# An antibody interface on a mycobacterial ricin B lectin domain protein

The target is a ricin B lectin domain-containing protein from Mycobacteriaceae, and the sequence shown may represent only one domain. The binding site consists mainly of strands and loops, mixing hydrophobic patches with polar and charged side chains.

Target sequence: MSVTVPAGIQEHTRVVRLQGGGLRFLDVVDGRIVTRPFGAVDAQHWRIVDIGGGLCVVEQVSSGRLLDTTGNRAVIRPRRDDDSQRWRLEDLGGGFVTLEQVSSGRFLEAGVDGDFPVVTRPPGDNEQTWRLGDP

The binder is an antibody Fv with a heavy chain (HC) and a light chain (LC).

Starting binder: VH: QVQLKESGPGLVAPSQSLSITCTVSGFSLTSYLINWVRQPPGKGLEWLGMILVGDYKYYNSALKSRLSISKDNSKSQVFLKMNSLHTDDTARYYCARGLGEEESYWGQGTTLTVSS VL: DIQMTQSPASLSASVGETVTITCRASGNILKYLAWYQQKQGKSPQLLVYYANKLADGVPSRFSGSGSGTQYSLKINSLQPEDFGSYYCQHDAITPYTFGGGTKLEIK

This is the structural model for those sequences.
């Protein structure tokens, strides 16, 4: 789905990699968000689109789809005008951020084993800190 | 301008605890993370840990069970606590902003001697 | 954890010479590598960040290079003020680690 920016609104964007724990980066397998080791591919490139008020949407460059959840599991979905796709980005210094989902108040969190799933959970875990890196 | 200054007890007995304070000025702890680094006499640098904005913390793996980093944003102070001191903990202790980053600032360091 | 192996541990050189110090990481650090200079009795000072970017105020005779696991600091045309200790440090993943250091002495 292609969504045009409404007239009179300017979006500020930055393309980054999102590093979770263990030198692993936000990525997608079968529509589900995971972390994977560094890959020289657009699948690990994410566009952070500032929508004001400390809020953003997080768009995967390769697919044009937005970071969202099903239950507490992170997924990508086509753009919707919905709080499930809006995230509060907090700057922690050193390129570190947190991402709090507006609809749930839960924080994006990297799984540390298995297929390295990305989920949302209540605040307070270092696996909820993500480092912004160059593409 | 940006300054960091460490202060501590100077001399401590083995098995006791260390508390070192990093007092910062020229910037806010609500905007910048702080690292701790130490250097034993005549030896190299060793990263101890860091505290992020929002009170997230990371520690040196070998020292994690003995370290605690905390801060008081309103006082512009960061605290390093280390328990169960050993003579090998004798070192100059530094706090730093922007470790490995374009703008890097270090305190002058404070010496801790652990002696029985 | 990623370990940094820095070489040489010590180096003697004359004013005007060119020297190179190297660091090897035990895993890919994606250019998240810094170089520091430390004069005796002083705090470390940043020279290079992100492998090859000079910190503000650092003379152009200093240069960093490398990628993956192999990194170098080159000092062209040594000056008297360049003698001291040098450390590499990665910040690719926690915990951060420093190389063992290189003591650069006047010959």
């Amino acid at each position: 789905m292609s969504v045009t920016v409404p007239a009179g609104i300017q979006e500020h964007t930055r393309v980054v990699r999102l590093q979770g724990g263990g030198l692993r980066f936000l990525d997608v397998v079968d529509g589900r968000i995971v972390t994977r080791p560094f890959g020289a591919v657009d699948a690990q490139h994410w566009r952070i689109v500032d929508i004001g008020g400390g809020l953003c949407v997080v768009e995967q460059v390769s697919s044009g789809r937005l970071l969202d959840t099903t239950g507490n599991r992170a997924v990508i979905r086509p753009r919707r005008d919905d709080d499930s796709q809006r995230w509060r980005l907090e700057d922690l210094g050193g390129g570190f951020v947190t991402l709090e989902q507006v609809s749930s108040g839960r924080f994006l969190e990297a799984g540390v084993d298995g297929d390295f799933p990305v989920v949302t959970r209540p605040p307070g875990d270092n696996e909820q800190t993500w480092r912004l890196g160059d593409p | 301008q940006v300054q960091l200054k460490e202060s501590g007890p100077g001399l401590v007995a083995p098995s006791q605890s260390l508390s070192i304070t990093c007092t910062v000025s020229g910037f806010s702890l609500t905007s910048y993370l702080i690292n701790w680094v130490r250097q034993p006499p005549g030896k190299g640098l060793e990263w101890l840990g860091m505290i992020l904005v929002g009170d997230y913390k990371y520690y040196n793996s070998a020292l994690k069970s003995r370290l605690s980093i905390s801060k008081d944003n309103s006082k512009s102070q960061v605290f390093l606590k280390m328990n169960s001191l050993h003579t090998d903990d004798t070192a100059r202790y530094y706090c730093a902003r922007g470790l490995g980053e374009e703008e890097s600032y270090w305190g002058q360091g404070t010496t801790l001697t652990v002696s029985s | 954890d990623i370990q940094m192996t820095q070489s040489p541990a010590s180096l003697s050189a004359s004013v005007g010479e060119t020297v190179t110090i190297t660091c090897r990481a035990s895993g890919n650090i994606l250019k998240y590598l810094a170089w520091y200079q430390q004069k005796q009795g002083k705090s470390p000072q940043l020279l290079v960040y992100y492998a090859n970017k000079l910190a503000d105020g650092v003379p152009s005779r200093f240069s960093g290079s490398g990628s993956g696991t192999q990194y170098s600091l080159k000092i062209n045309s040594l000056q008297p003020e360049d003698f001291g200790s040098y450390y590499c440090q990665h910040d690719a993943i926690t915990p951060y680690t420093f190389g063992g250091g290189t003591k650069l002495e006047i010959k």

Numbering is sequential along each chain, and residues without an HC or LC label belong to the target. All structures and changes in binding come from computation, not experiment. Each trial modifies the template, the best design up to that point, and is compared with it.

## CDR-L3 and the neighbouring heavy-chain loops

Trial 1 replaces Y with H at LC position 96, in CDR-L3, and engagement with the target likely fades. The tyrosine only grazes F96 and R131, while histidine makes no stable contact. The larger ring may fill space or support nearby loops. The template is unchanged.

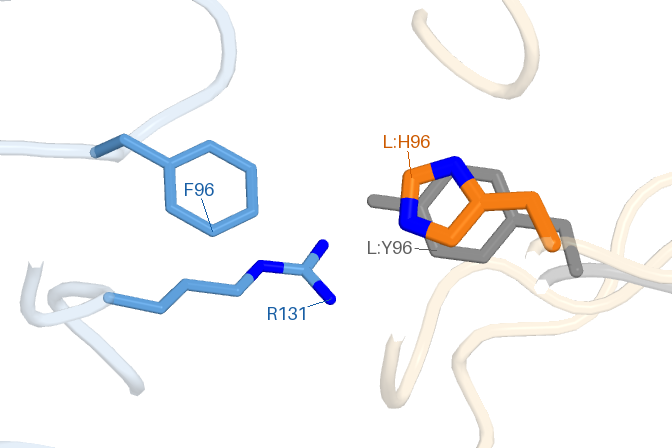
Y to H at LC position 96 near F96 and R131, with the old side chain gray, the new one orange and target residues blue. Throughout, dashed lines are the polar contacts of just the one model drawn; only those that persist from model to model count as bonds in the text.

Trial 2 combines Y to S at HC position 58 (CDR-H2) with D to G at LC position 91 (CDR-L3), and predicted binding drops sharply. Serine loses the tyrosine's packing against N126 and its hydrogen bonds to T129 and the N126 backbone. HC K57 also loses its backbone hydrogen bond to N126. Glycine keeps a backbone hydrogen bond to R131 but cannot form the aspartate's salt bridge. Either replacement could be responsible, and neither is kept.

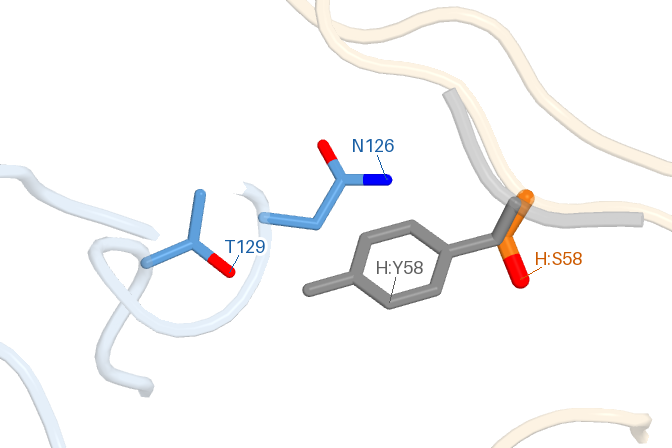
Y to S at HC position 58, with N126 and T129.

In trial 3, with E to D at HC position 101 (CDR-H3) and I to T at LC position 93 (CDR-L3), the modelled binder appears to bind more tightly. The shorter acid gives up a marginal contact with G94, and threonine rests against L23 without the isoleucine's contact with G22. These contacts do not explain the gain. Both replacements enter the template.

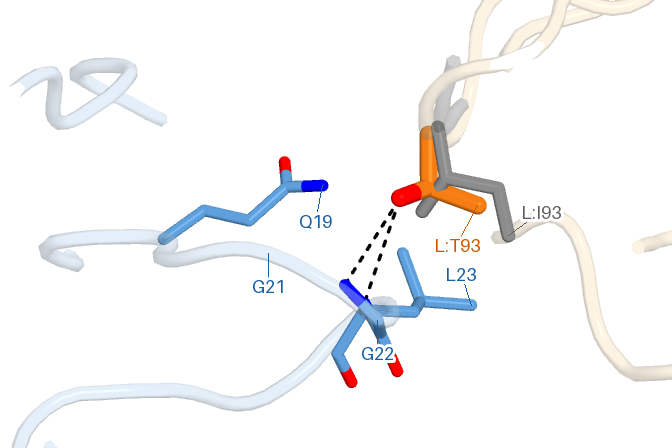
I to T at LC position 93, with Q19, G22 and L23.

## Around F96, L92 and F38

Trial 4 replaces L with I at HC position 33, in CDR-H1, and engagement likely weakens. Leucine lies against G93 and F96, whereas isoleucine reaches only G93. Branching closer to the backbone probably keeps it from the aromatic ring. Leucine stays.

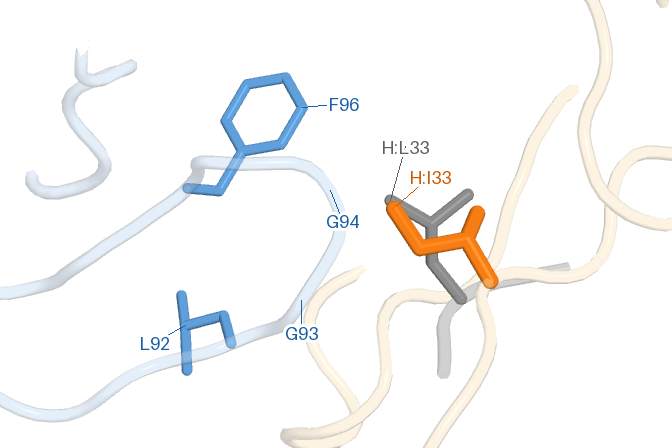
L to I at HC position 33, with G93 and F96.

Trial 5 applies Y to R at HC position 56 (CDR-H2) and L to M at LC position 30 (CDR-L1), and binding is expected to fall steeply. In the template, the tyrosine covers L92, T98, D125 and T129, and the leucine sits against L23, F25 and F38. The variant cannot be placed reliably on the target, so its contacts are unknown. More flexible side chains may fit these surfaces poorly. The pair is discarded.

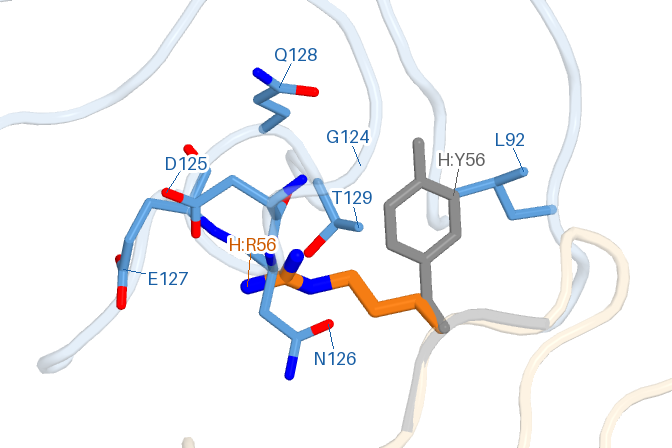
Y to R at HC position 56, overlaid on the template's pose, with L92, D125, N126 and T129.

## CDR-L3 and CDR-H2

In trial 6, with Y to S at LC position 96, the binder is predicted to bind much less tightly and is set aside. Serine loses the light contacts with F96 and R131, and LC Y32 no longer rests against R131. Serine fares worse than histidine did, suggesting that ring bulk here supports the surrounding interface.

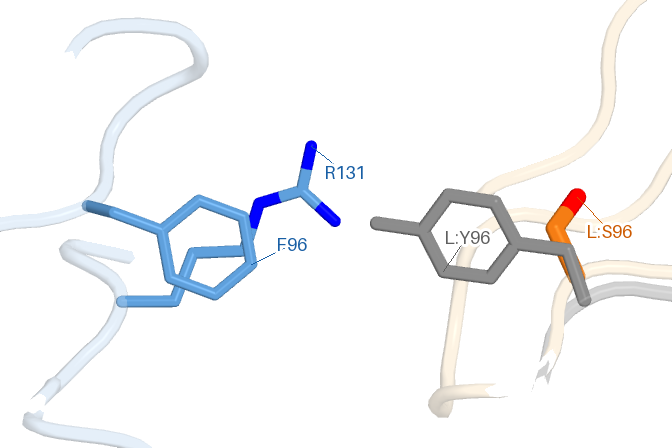
Y to S at LC position 96, with F96 and R131.

Trial 7 replaces G with K at HC position 54, in CDR-H2, and engagement likely intensifies. Glycine makes no stable contact, while lysine lies against E90 and L92 and forms a salt bridge with E90. Its hydrocarbon stem and positive tip plausibly suit this pairing of a leucine and an acid. The variant becomes the template.

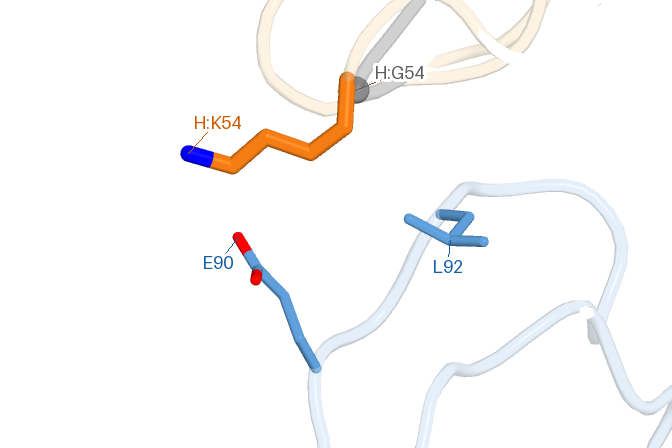
G to K at HC position 54, with E90 and L92.

## The L23, F25 and F38 patch and R131

Trial 8 replaces L with W at LC position 30, and computed binding goes down sharply. Tryptophan retains L23 and F38 but loses F25, and LC A92 loses a contact it has with L23 in the template. The indole is probably too bulky to settle into this patch. Leucine is retained.

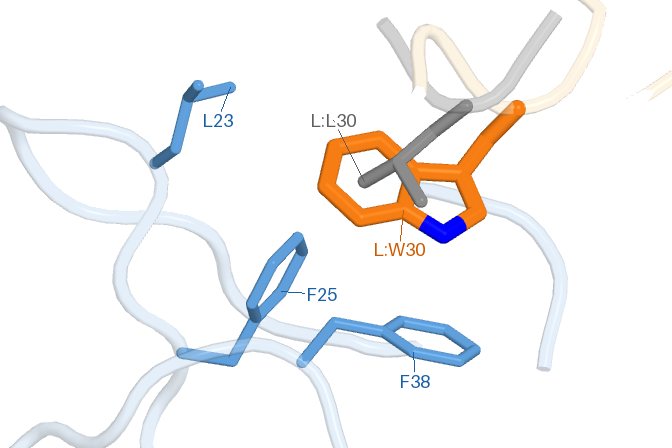
L to W at LC position 30, with L23, F25 and F38.

In trial 9, with D to Y at HC position 101 and again L to W at LC position 30, the modelled binder appears to bind far less tightly. Tyrosine packs against G94, which the aspartate at most brushes, but tryptophan now contacts only F38. LC Y32 loses R131, and LC A92 loses L23. Tryptophan alone already incurs a large penalty, so the tyrosine's effect is unclear. Neither is carried forward.

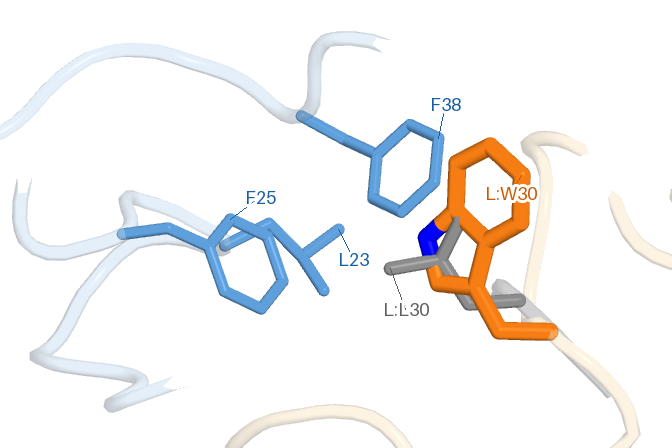
L to W at LC position 30 in the paired variant, with L23, F25 and F38.

Trial 10 combines L to F at LC position 30 with D to K at LC position 91, and engagement likely declines. Phenylalanine, like tryptophan, misses F25, though it keeps L23 and F38. Lysine preserves the backbone hydrogen bond to R131 but substitutes a like charge for the salt bridge, and LC Y32 loses R131. Both replacements may contribute, and the template stands.

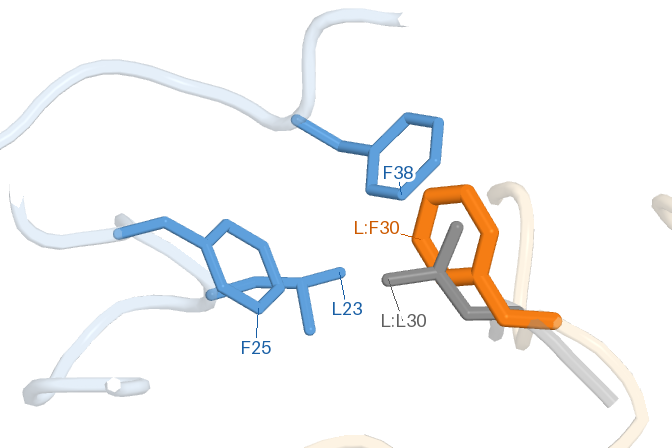
L to F at LC position 30, with L23, F25 and F38.

Trial 11 replaces Y with T at LC position 32, in CDR-L1, and predicted binding stays about flat. Threonine loses the ring's packing against R131, and LC A92 loses a backbone hydrogen bond to that residue. These contacts seem to contribute little. The template keeps tyrosine.

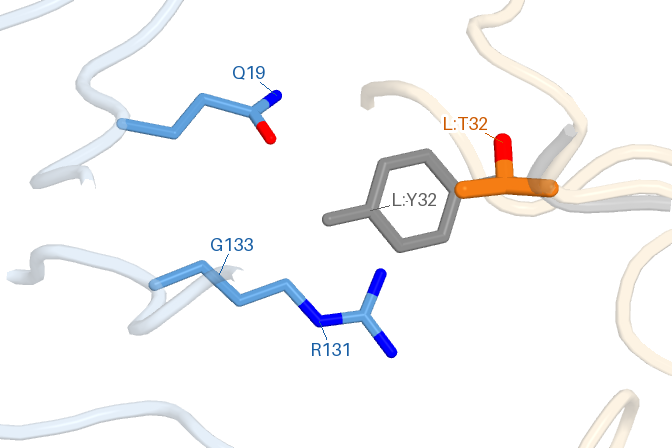
Y to T at LC position 32, with Q19, R131 and G133.

## CDR-H2 and the interface periphery

In trial 12, with M to E at HC position 50 and Y to F at HC position 58, both in CDR-H2, the binder is predicted to bind less tightly. Glutamate loses the methionine's hydrophobic contact with F96. Phenylalanine still lies against N126 but, lacking a hydroxyl, loses the hydrogen bonds to N126 and T129. The effects cannot be separated, and both replacements are dropped.

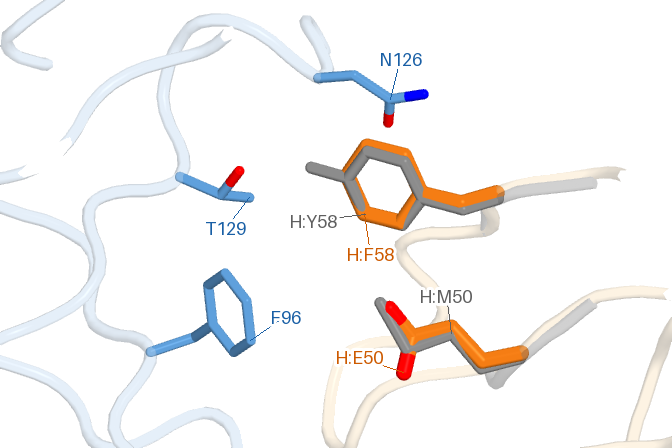
M to E at HC position 50 and Y to F at HC position 58, with F96, N126 and T129.

Trial 13 pairs L to D at HC position 52 (CDR-H2) with D to N at LC position 91, and engagement likely fades markedly. Aspartate keeps L92 but loses F96, placing a charge beside hydrophobic side chains. Neutral asparagine keeps the backbone hydrogen bond to R131 without the salt bridge. HC Y58 also loses its hydrogen bond to the N126 backbone. Any of these losses could matter, and the template is unchanged.

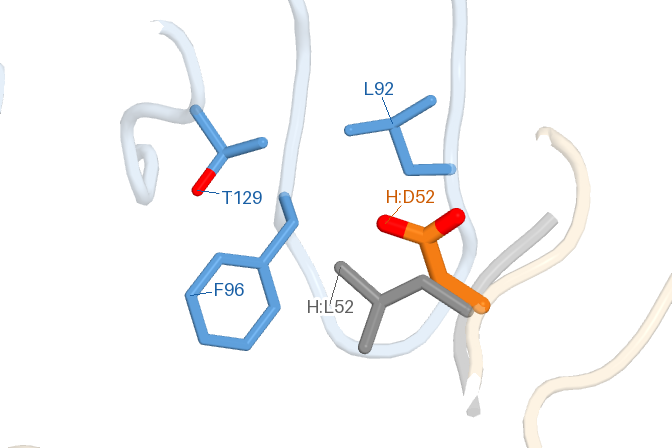
L to D at HC position 52, with L92, F96 and T129.

Trial 14 applies E to P at HC position 103 (CDR-H3) and Y to K at LC position 50 (CDR-L2), and binding is expected to go up. Neither original residue contacts the target stably, nor does the proline. Lysine just reaches D134, and HC L33 gains contact with G94. A stiffer loop or more favorable charge near D134 might help, but the contacts do not settle this. Both replacements are kept.

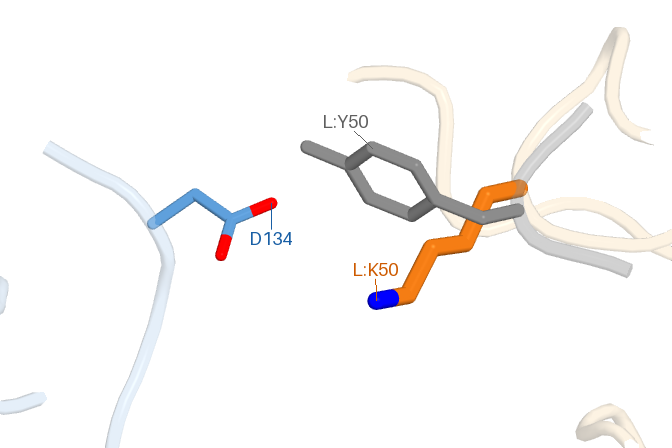
Y to K at LC position 50, with D134.

## The resulting complex

The best design is that of trial 14, carrying HC K54, HC D101, HC P103, LC K50 and LC T93. Its interface is modelled with confidence, and its predicted binding is far stronger than at the start.

Final binder: VH: QVQLKESGPGLVAPSQSLSITCTVSGFSLTSYLINWVRQPPGKGLEWLGMILVKDYKYYNSALKSRLSISKDNSKSQVFLKMNSLHTDDTARYYCARGLGDEPSYWGQGTTLTVSS VL: DIQMTQSPASLSASVGETVTITCRASGNILKYLAWYQQKQGKSPQLLVYKANKLADGVPSRFSGSGSGTQYSLKINSLQPEDFGSYYCQHDATTPYTFGGGTKLEIK

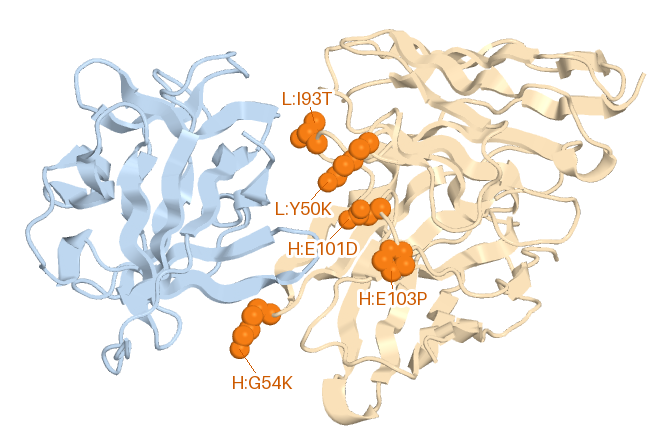
The final complex, with the target pale blue, the binder pale orange and side chains that differ from the start as orange spheres.

## What the target favors

The predictions favor hydrophobic side chains of specific shape: leucine at HC position 33 against F96, and leucine at LC position 30 against L23, F25 and F38. They also favor lysine at HC position 54, beside E90, and tyrosine at LC position 96, despite its sparse contacts. The ring of LC Y32 appears dispensable.

Evidence from paired replacements is less direct. It supports nonpolar HC M50 and HC L52 against F96, aromatic HC Y56 beside L92, the hydroxyl of HC Y58 near N126 and T129, and acidic LC D91 opposite R131.

The changes to avoid, on these predictions, are bulky rings at LC position 30, isoleucine at HC position 33 and smaller side chains at LC position 96. Acids against F96 and loss of the R131 salt bridge probably belong with them.